The surface this binder covers, on a MarR-family transcriptional regulator from Alphaproteobacteria, begins with a patch of leucines and aromatic rings near the N-terminus. From there it extends across a polar region rich in lysine and arginine, with acidic residues scattered among them. The binder is a 73-residue miniprotein with two helices. All structures and binding outcomes here are predictions, with no experiments behind them.

Target sequence: MDVLELESFLPYRLYRLADAVSREFSKVYKDRHGLTRPEWRTLSGLGQRGTMTATALGEQSAMHKTKVSRAVAELERRRWLTRTTDENDRRVEHLTLTKAGLAAYREMVPLAKAFERELLAKLSASERAAISDGLAALEGALGKG

Starting binder: SEDFEAMTKAELKLKIVGAMQNLFQDETDYAEFIAVRHDYTPEELEKFLREEQVWIDENRALIAELTRVLRAK

Each mutant was made from the running best, initially the starting binder, and compared with it.

The first change was Phe24→Asn in the binder's first helix, where the ring had rested against the target's Asp19 and Arg23. The result was a large predicted gain, and this mutant became the running best. Asn24 hydrogen-bonded to both residues and touched the target's Tyr15. Elsewhere, binder Thr28 and Lys9 picked up target Arg23 and Asp2, while binder Gln25 loosened from target Arg37. An amide, which both donates and accepts hydrogen bonds, probably suited the neighbouring acid and base better than a nonpolar ring.

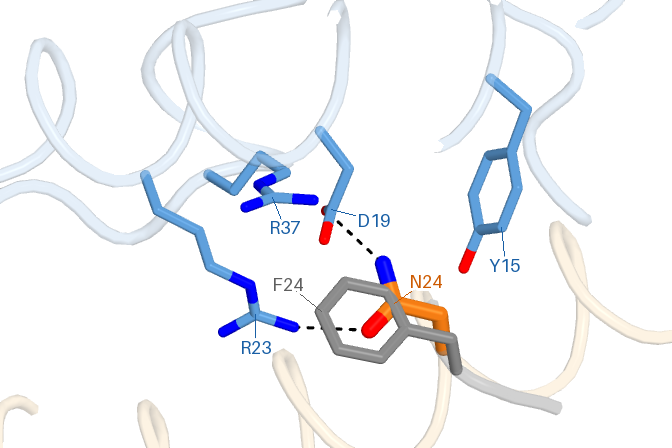
Phe24→Asn, with the old side chain in gray, the new one in orange, and the target's Tyr15, Asp19, Arg23 and Arg37 in blue. In every panel, a dashed line is a polar contact in that particular model; only those that persist from model to model count as bonds in the text.

Farther along that helix, Asp39→Leu replaced an acid that formed a salt bridge with the target's Arg77 but lay near the like-charged Glu74. It brought a predicted loss. Leucine found no lasting partner, and binder Lys9 and Val36 lost contacts too. Removing the repulsion apparently did not make up for giving up the salt bridge.

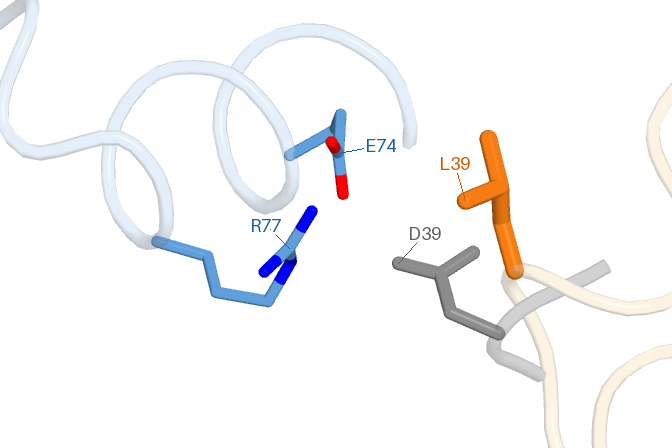
Asp39→Leu beside the target's Glu74 and Arg77.

Asp39→Arg reversed the charge at the same spot, next to target Glu74 and Arg77. A predicted gain followed, and Arg39 was carried forward. It formed salt bridges with the target's Glu39 and Glu74 and hydrogen-bonded to the backbone of Gly34. Turning an acidic neighbour into a partner seems to have outweighed the nearby positive charge of target Arg78.

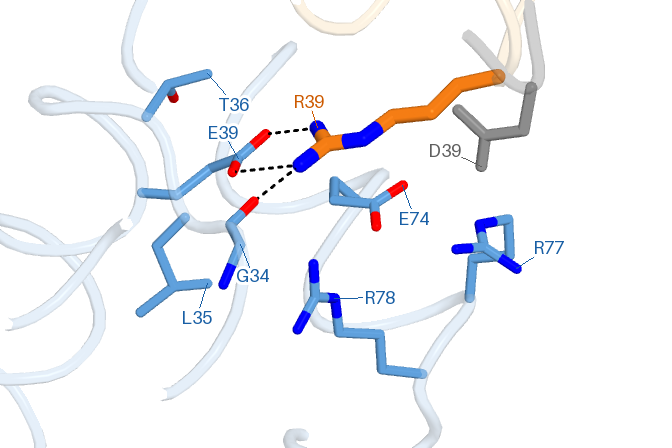
Asp39→Arg among the target's Gly34, Glu39, Glu74, Arg77 and Arg78.

Gln21→Ile altered a first-helix residue that lay against the target's Tyr15. This was a predicted loss. Isoleucine touched the same tyrosine, so the contacts do not explain the difference.

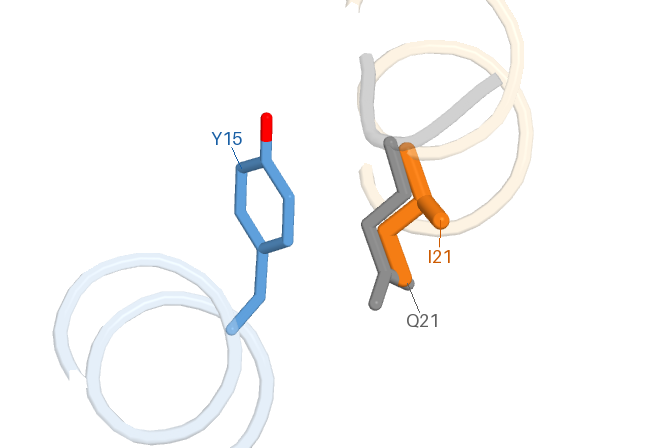
Gln21→Ile next to the target's Tyr15.

One turn earlier, Val17→Met lengthened a side chain nestled against target Phe9 and Tyr12. The predicted loss was large. Methionine kept those contacts and reached Pro11, but binder Lys13, Leu14 and Leu70 came away from target Phe9, Pro11 and Leu4, respectively. The longer chain may have acted as a wedge, lifting its neighbours off the hydrophobic patch.

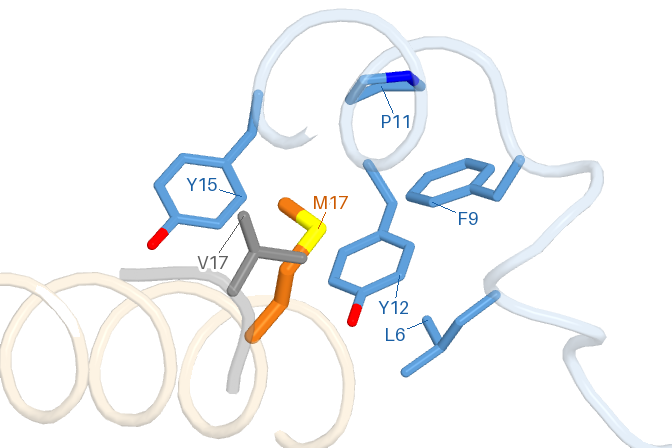
Val17→Met with the target's Phe9, Pro11 and Tyr12.

Glu32→Leu removed a first-helix carboxylate that paired with the target's Lys30 and hydrogen-bonded to the backbone of its Arg37, while the side chain leaned on Thr36. The mutant showed a large predicted loss. Only the Thr36 contact survived. Leucine can neither pair with a charge nor accept a side-chain hydrogen bond, which likely accounts for the cost.

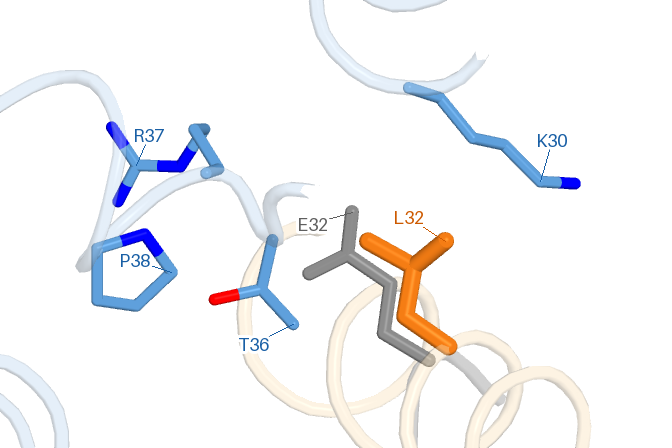
Glu32→Leu near the target's Lys30, Thr36 and Arg37.

Glu32→Asn put a short, neutral amide in place of the same link to target Lys30, Thr36 and Arg37. It gave a predicted loss, though a smaller one than leucine. Asparagine also touched only Thr36. Polarity alone was apparently insufficient without glutamate's reach and charge.

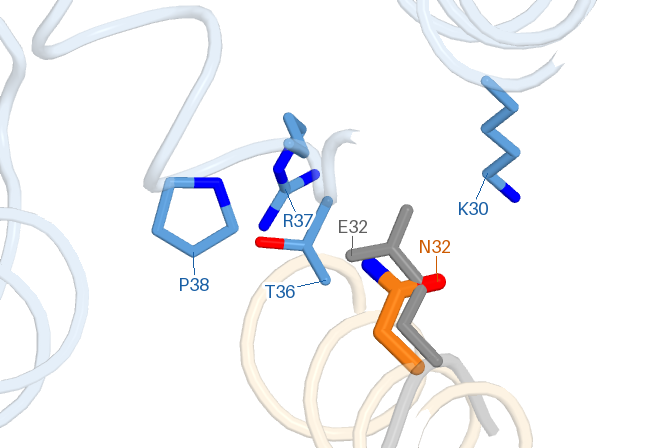
Glu32→Asn near the target's Lys30, Thr36 and Arg37.

Back at the hydrophobic patch, Met20→Ile exchanged a flexible side chain touching target Leu6 and Tyr12 for a branched one. Predicted binding was about the same, and the running best kept methionine. Isoleucine met only Tyr12, suggesting that the reach to Leu6 mattered little.

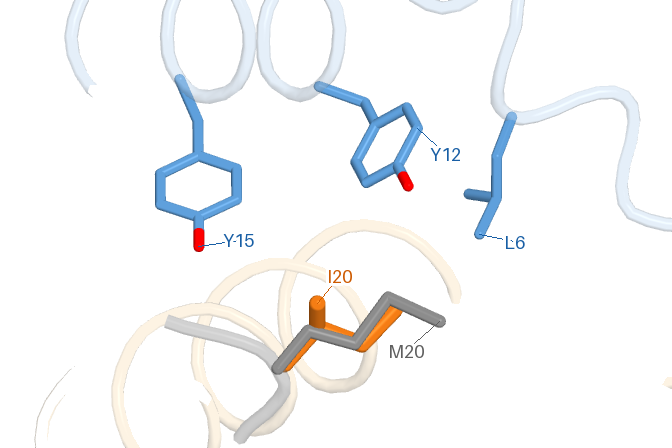
Met20→Ile beside the target's Leu6, Tyr12 and Tyr15.

Asn24→Phe restored the original ring where asparagine had been touching target Tyr15 and hydrogen-bonding to Asp19 and Arg23. The reversal produced a predicted loss. Phenylalanine settled against Tyr15 and Asp19 without those hydrogen bonds, supporting the idea that this site rewards polar pairing over bulk.

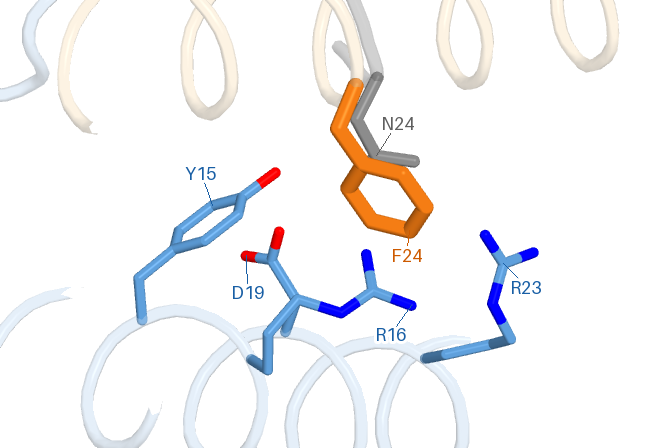
Asn24→Phe with the target's Tyr15, Asp19 and Arg23.

Arg39→Tyr placed an aromatic ring where arginine had engaged the target's Glu39, Glu74 and Gly34 backbone. A large predicted loss resulted. Tyrosine lay against target Gly34 and Arg78, and its backbone hydrogen-bonded to Arg77. Nearby contacts shifted: binder Tyr40 gained a hydrogen bond to target Glu39, while binder Glu32 lost its salt bridge to Lys30. The new contacts probably could not replace the missing charge pairs.

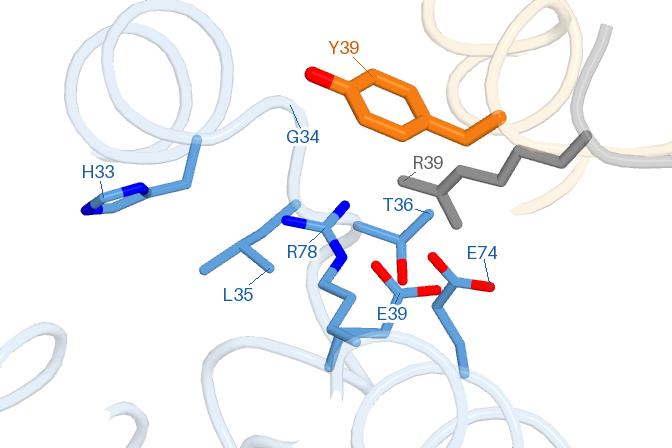
Arg39→Tyr among the target's Gly34, Glu39, Glu74 and Arg78.

Arg39→Lys kept the positive charge facing target Glu39 and Glu74 but changed the group that bonded to Gly34. The outcome was a predicted loss. Lysine preserved the salt bridges without the backbone hydrogen bond, and binder Val36 slipped off target Thr36. Arginine's broad guanidinium group seems better able to serve the acids and the backbone at once.

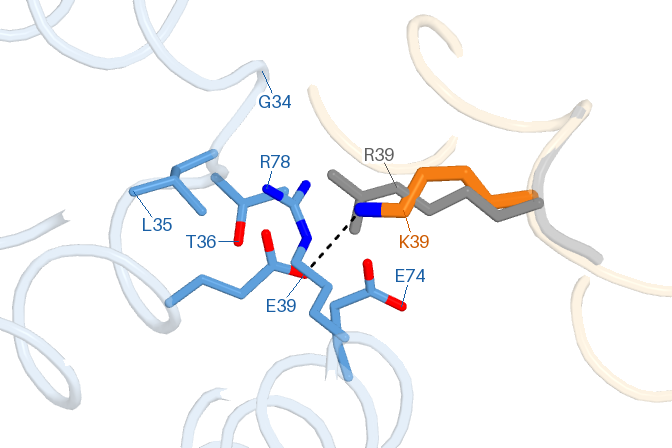
Arg39→Lys with the target's Gly34, Thr36, Glu39 and Glu74.

On the binder's second helix, Glu52→Gln neutralized a residue that formed salt bridges with target Lys67 and Arg70. The prediction hardly moved, and Glu52 stayed. Glutamine only grazed those residues. The bridges may have been dispensable because other binder acids, Asp26 and Asp29, also faced Lys67.

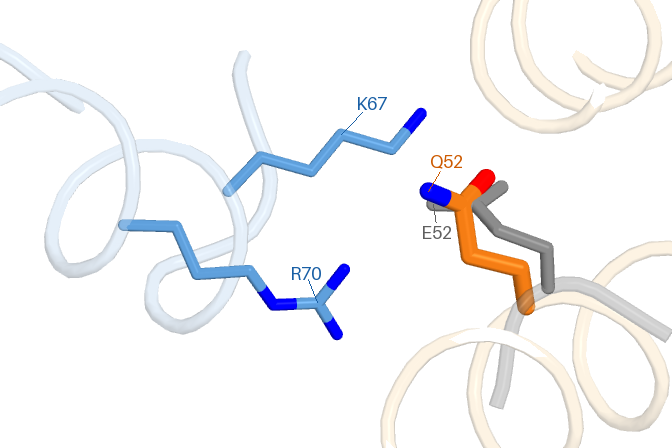
Glu52→Gln facing the target's Lys67 and Arg70.

Thr67→Ile, toward the end of the second helix, made a side chain touching target Leu4 more hydrophobic. There was no clear predicted gain or loss, so threonine was retained. Isoleucine made the same contact, and its extra nonpolar surface apparently added little.

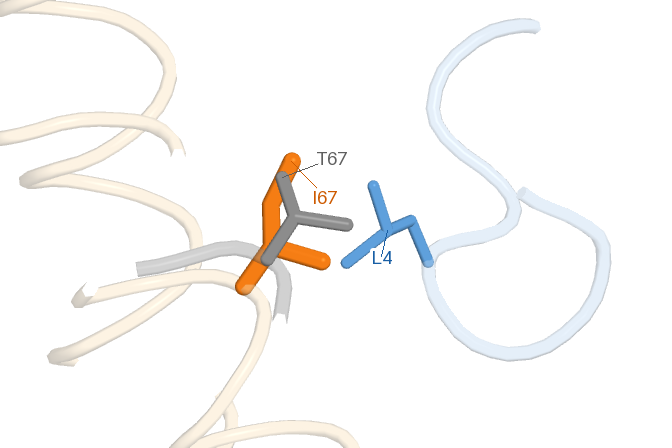
Thr67→Ile next to the target's Leu4.

Lys13→Glu reversed the charge of a first-helix residue that hydrogen-bonded to the backbone of target Leu4 and rested on Phe9. This led to a predicted loss. Glutamate touched both residues but lacked the hydrogen bond. Binder Leu70 also left Leu4, although binder Val17 and Arg71 gained contacts with target Pro11 and Met1. A likely cause is that a carboxylate cannot donate a hydrogen bond to a backbone carbonyl as lysine can.

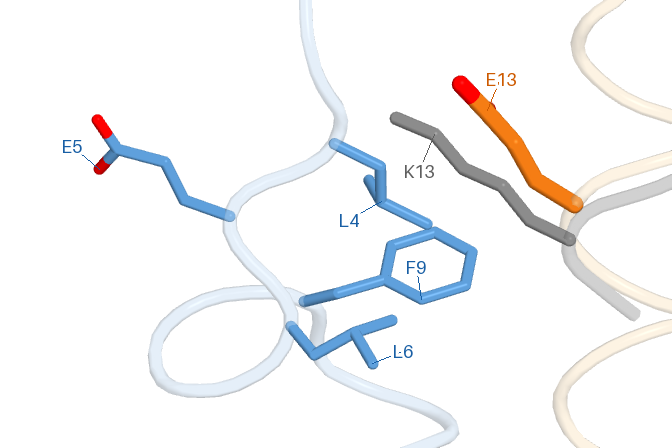
Lys13→Glu alongside the target's Leu4, Glu5, Leu6 and Phe9.

Gln25→Asp introduced an acid at a first-helix position that only brushed the target's Arg37, Arg41, Ala62, Met63 and Lys67. Predicted binding stayed roughly level, and the change was not kept. Aspartate did form a salt bridge with target Arg37, but the cost of stripping water from the charges may have cancelled the benefit.

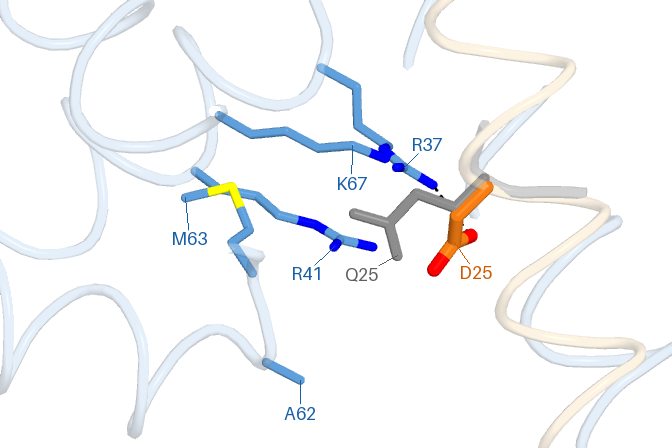
Gln25→Asp amid the target's Arg37, Arg41, Ala62, Met63 and Lys67.

Glu52→Arg put a positive charge in place of the acid paired with target Lys67 and Arg70. It caused a large predicted loss. The binder could no longer be placed reliably on the target, leaving no new contacts to interpret. Since neutral glutamine had been tolerated, repulsion or added bulk is a likelier cause than the missing salt bridges.

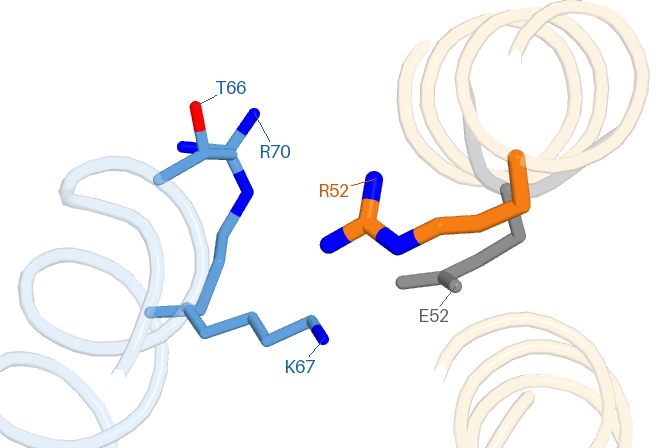
Glu52→Arg with the target's Thr66, Lys67 and Arg70.

Gln25→Ala trimmed the glutamine that skimmed target Arg37, Lys67 and their neighbours down to a methyl group. This yielded a predicted gain and became the running best. Alanine made only glancing contact with those residues, and binder Asn24 stopped touching target Tyr15, so the contacts offer no clear explanation. Alanine's strong preference for helices may have helped.

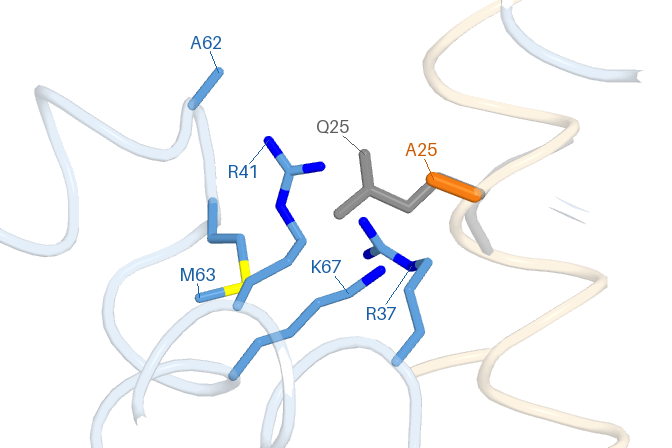
Gln25→Ala amid the target's Arg37, Arg41, Ala62, Met63 and Lys67.

Asn24→Asp swapped the amide bonded to target Asp19 and Arg23 for an acid of nearly identical shape. The mutant registered a predicted loss. Aspartate hydrogen-bonded to target Tyr15 instead and brought its negative charge close to Asp19, while binder Lys13 lost its bond to the Leu4 backbone. Replacing a hydrogen-bond donor with a like charge probably spoiled the match.

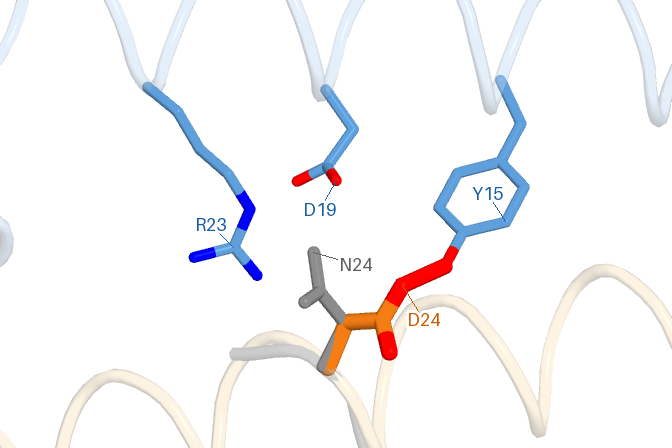
Asn24→Asp beside the target's Tyr15, Asp19 and Arg23.

Arg39→Tyr was then tried with Ala25 in place, again replacing the links to target Gly34, Glu39 and Glu74. The predicted loss was again large. Tyrosine touched only target Arg78, and binder Lys13 and Val36 lost contacts. Binder Tyr40 once more hydrogen-bonded to target Glu39, apparently a poor substitute for arginine's network.

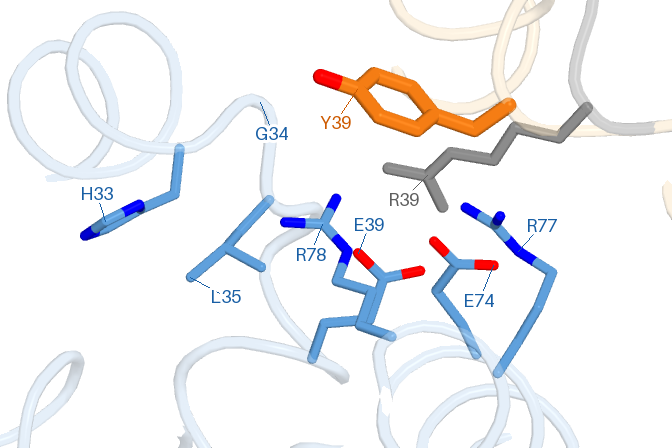
Arg39→Tyr near the target's Gly34, Glu39, Glu74, Arg77 and Arg78.

The best design overall combined Phe24→Asn, Asp39→Arg and Gln25→Ala. It showed a large predicted gain over the starting binder, with a confidently modelled interface.

Final binder: SEDFEAMTKAELKLKIVGAMQNLNADETDYAEFIAVRHRYTPEELEKFLREEQVWIDENRALIAELTRVLRAK

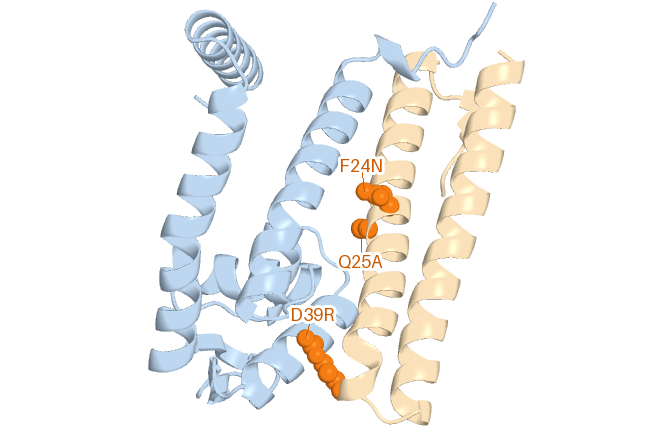
The whole final complex, with the target in pale blue, the binder in pale orange, and the binder's changed side chains, Asn24, Ala25 and Arg39, as orange spheres.

Against this target, the predictions favor a first helix whose polar groups closely match their partners. Binder position 24 did best with an amide bridging target Asp19 and Arg23, and position 32 with a glutamate reaching Lys30 and the Arg37 backbone. Position 39 preferred arginine, which engaged target Glu39, Glu74 and the Gly34 backbone together. Hydrophobic or aromatic residues are best avoided at all three, and even close relatives, aspartate at 24 and lysine at 39, fell short.

Around the hydrophobic patch, the predictions favor a compact valine at binder position 17, a lysine at 13 that can bond to the target's backbone, and glutamine over isoleucine at 21. Positions 20 and 67 tolerated isoleucine, and a small alanine served best at 25. Facing the target's Lys67 and Arg70, binder position 52 accepted either glutamate or neutral glutamine, but the predictions weigh heavily against an arginine there.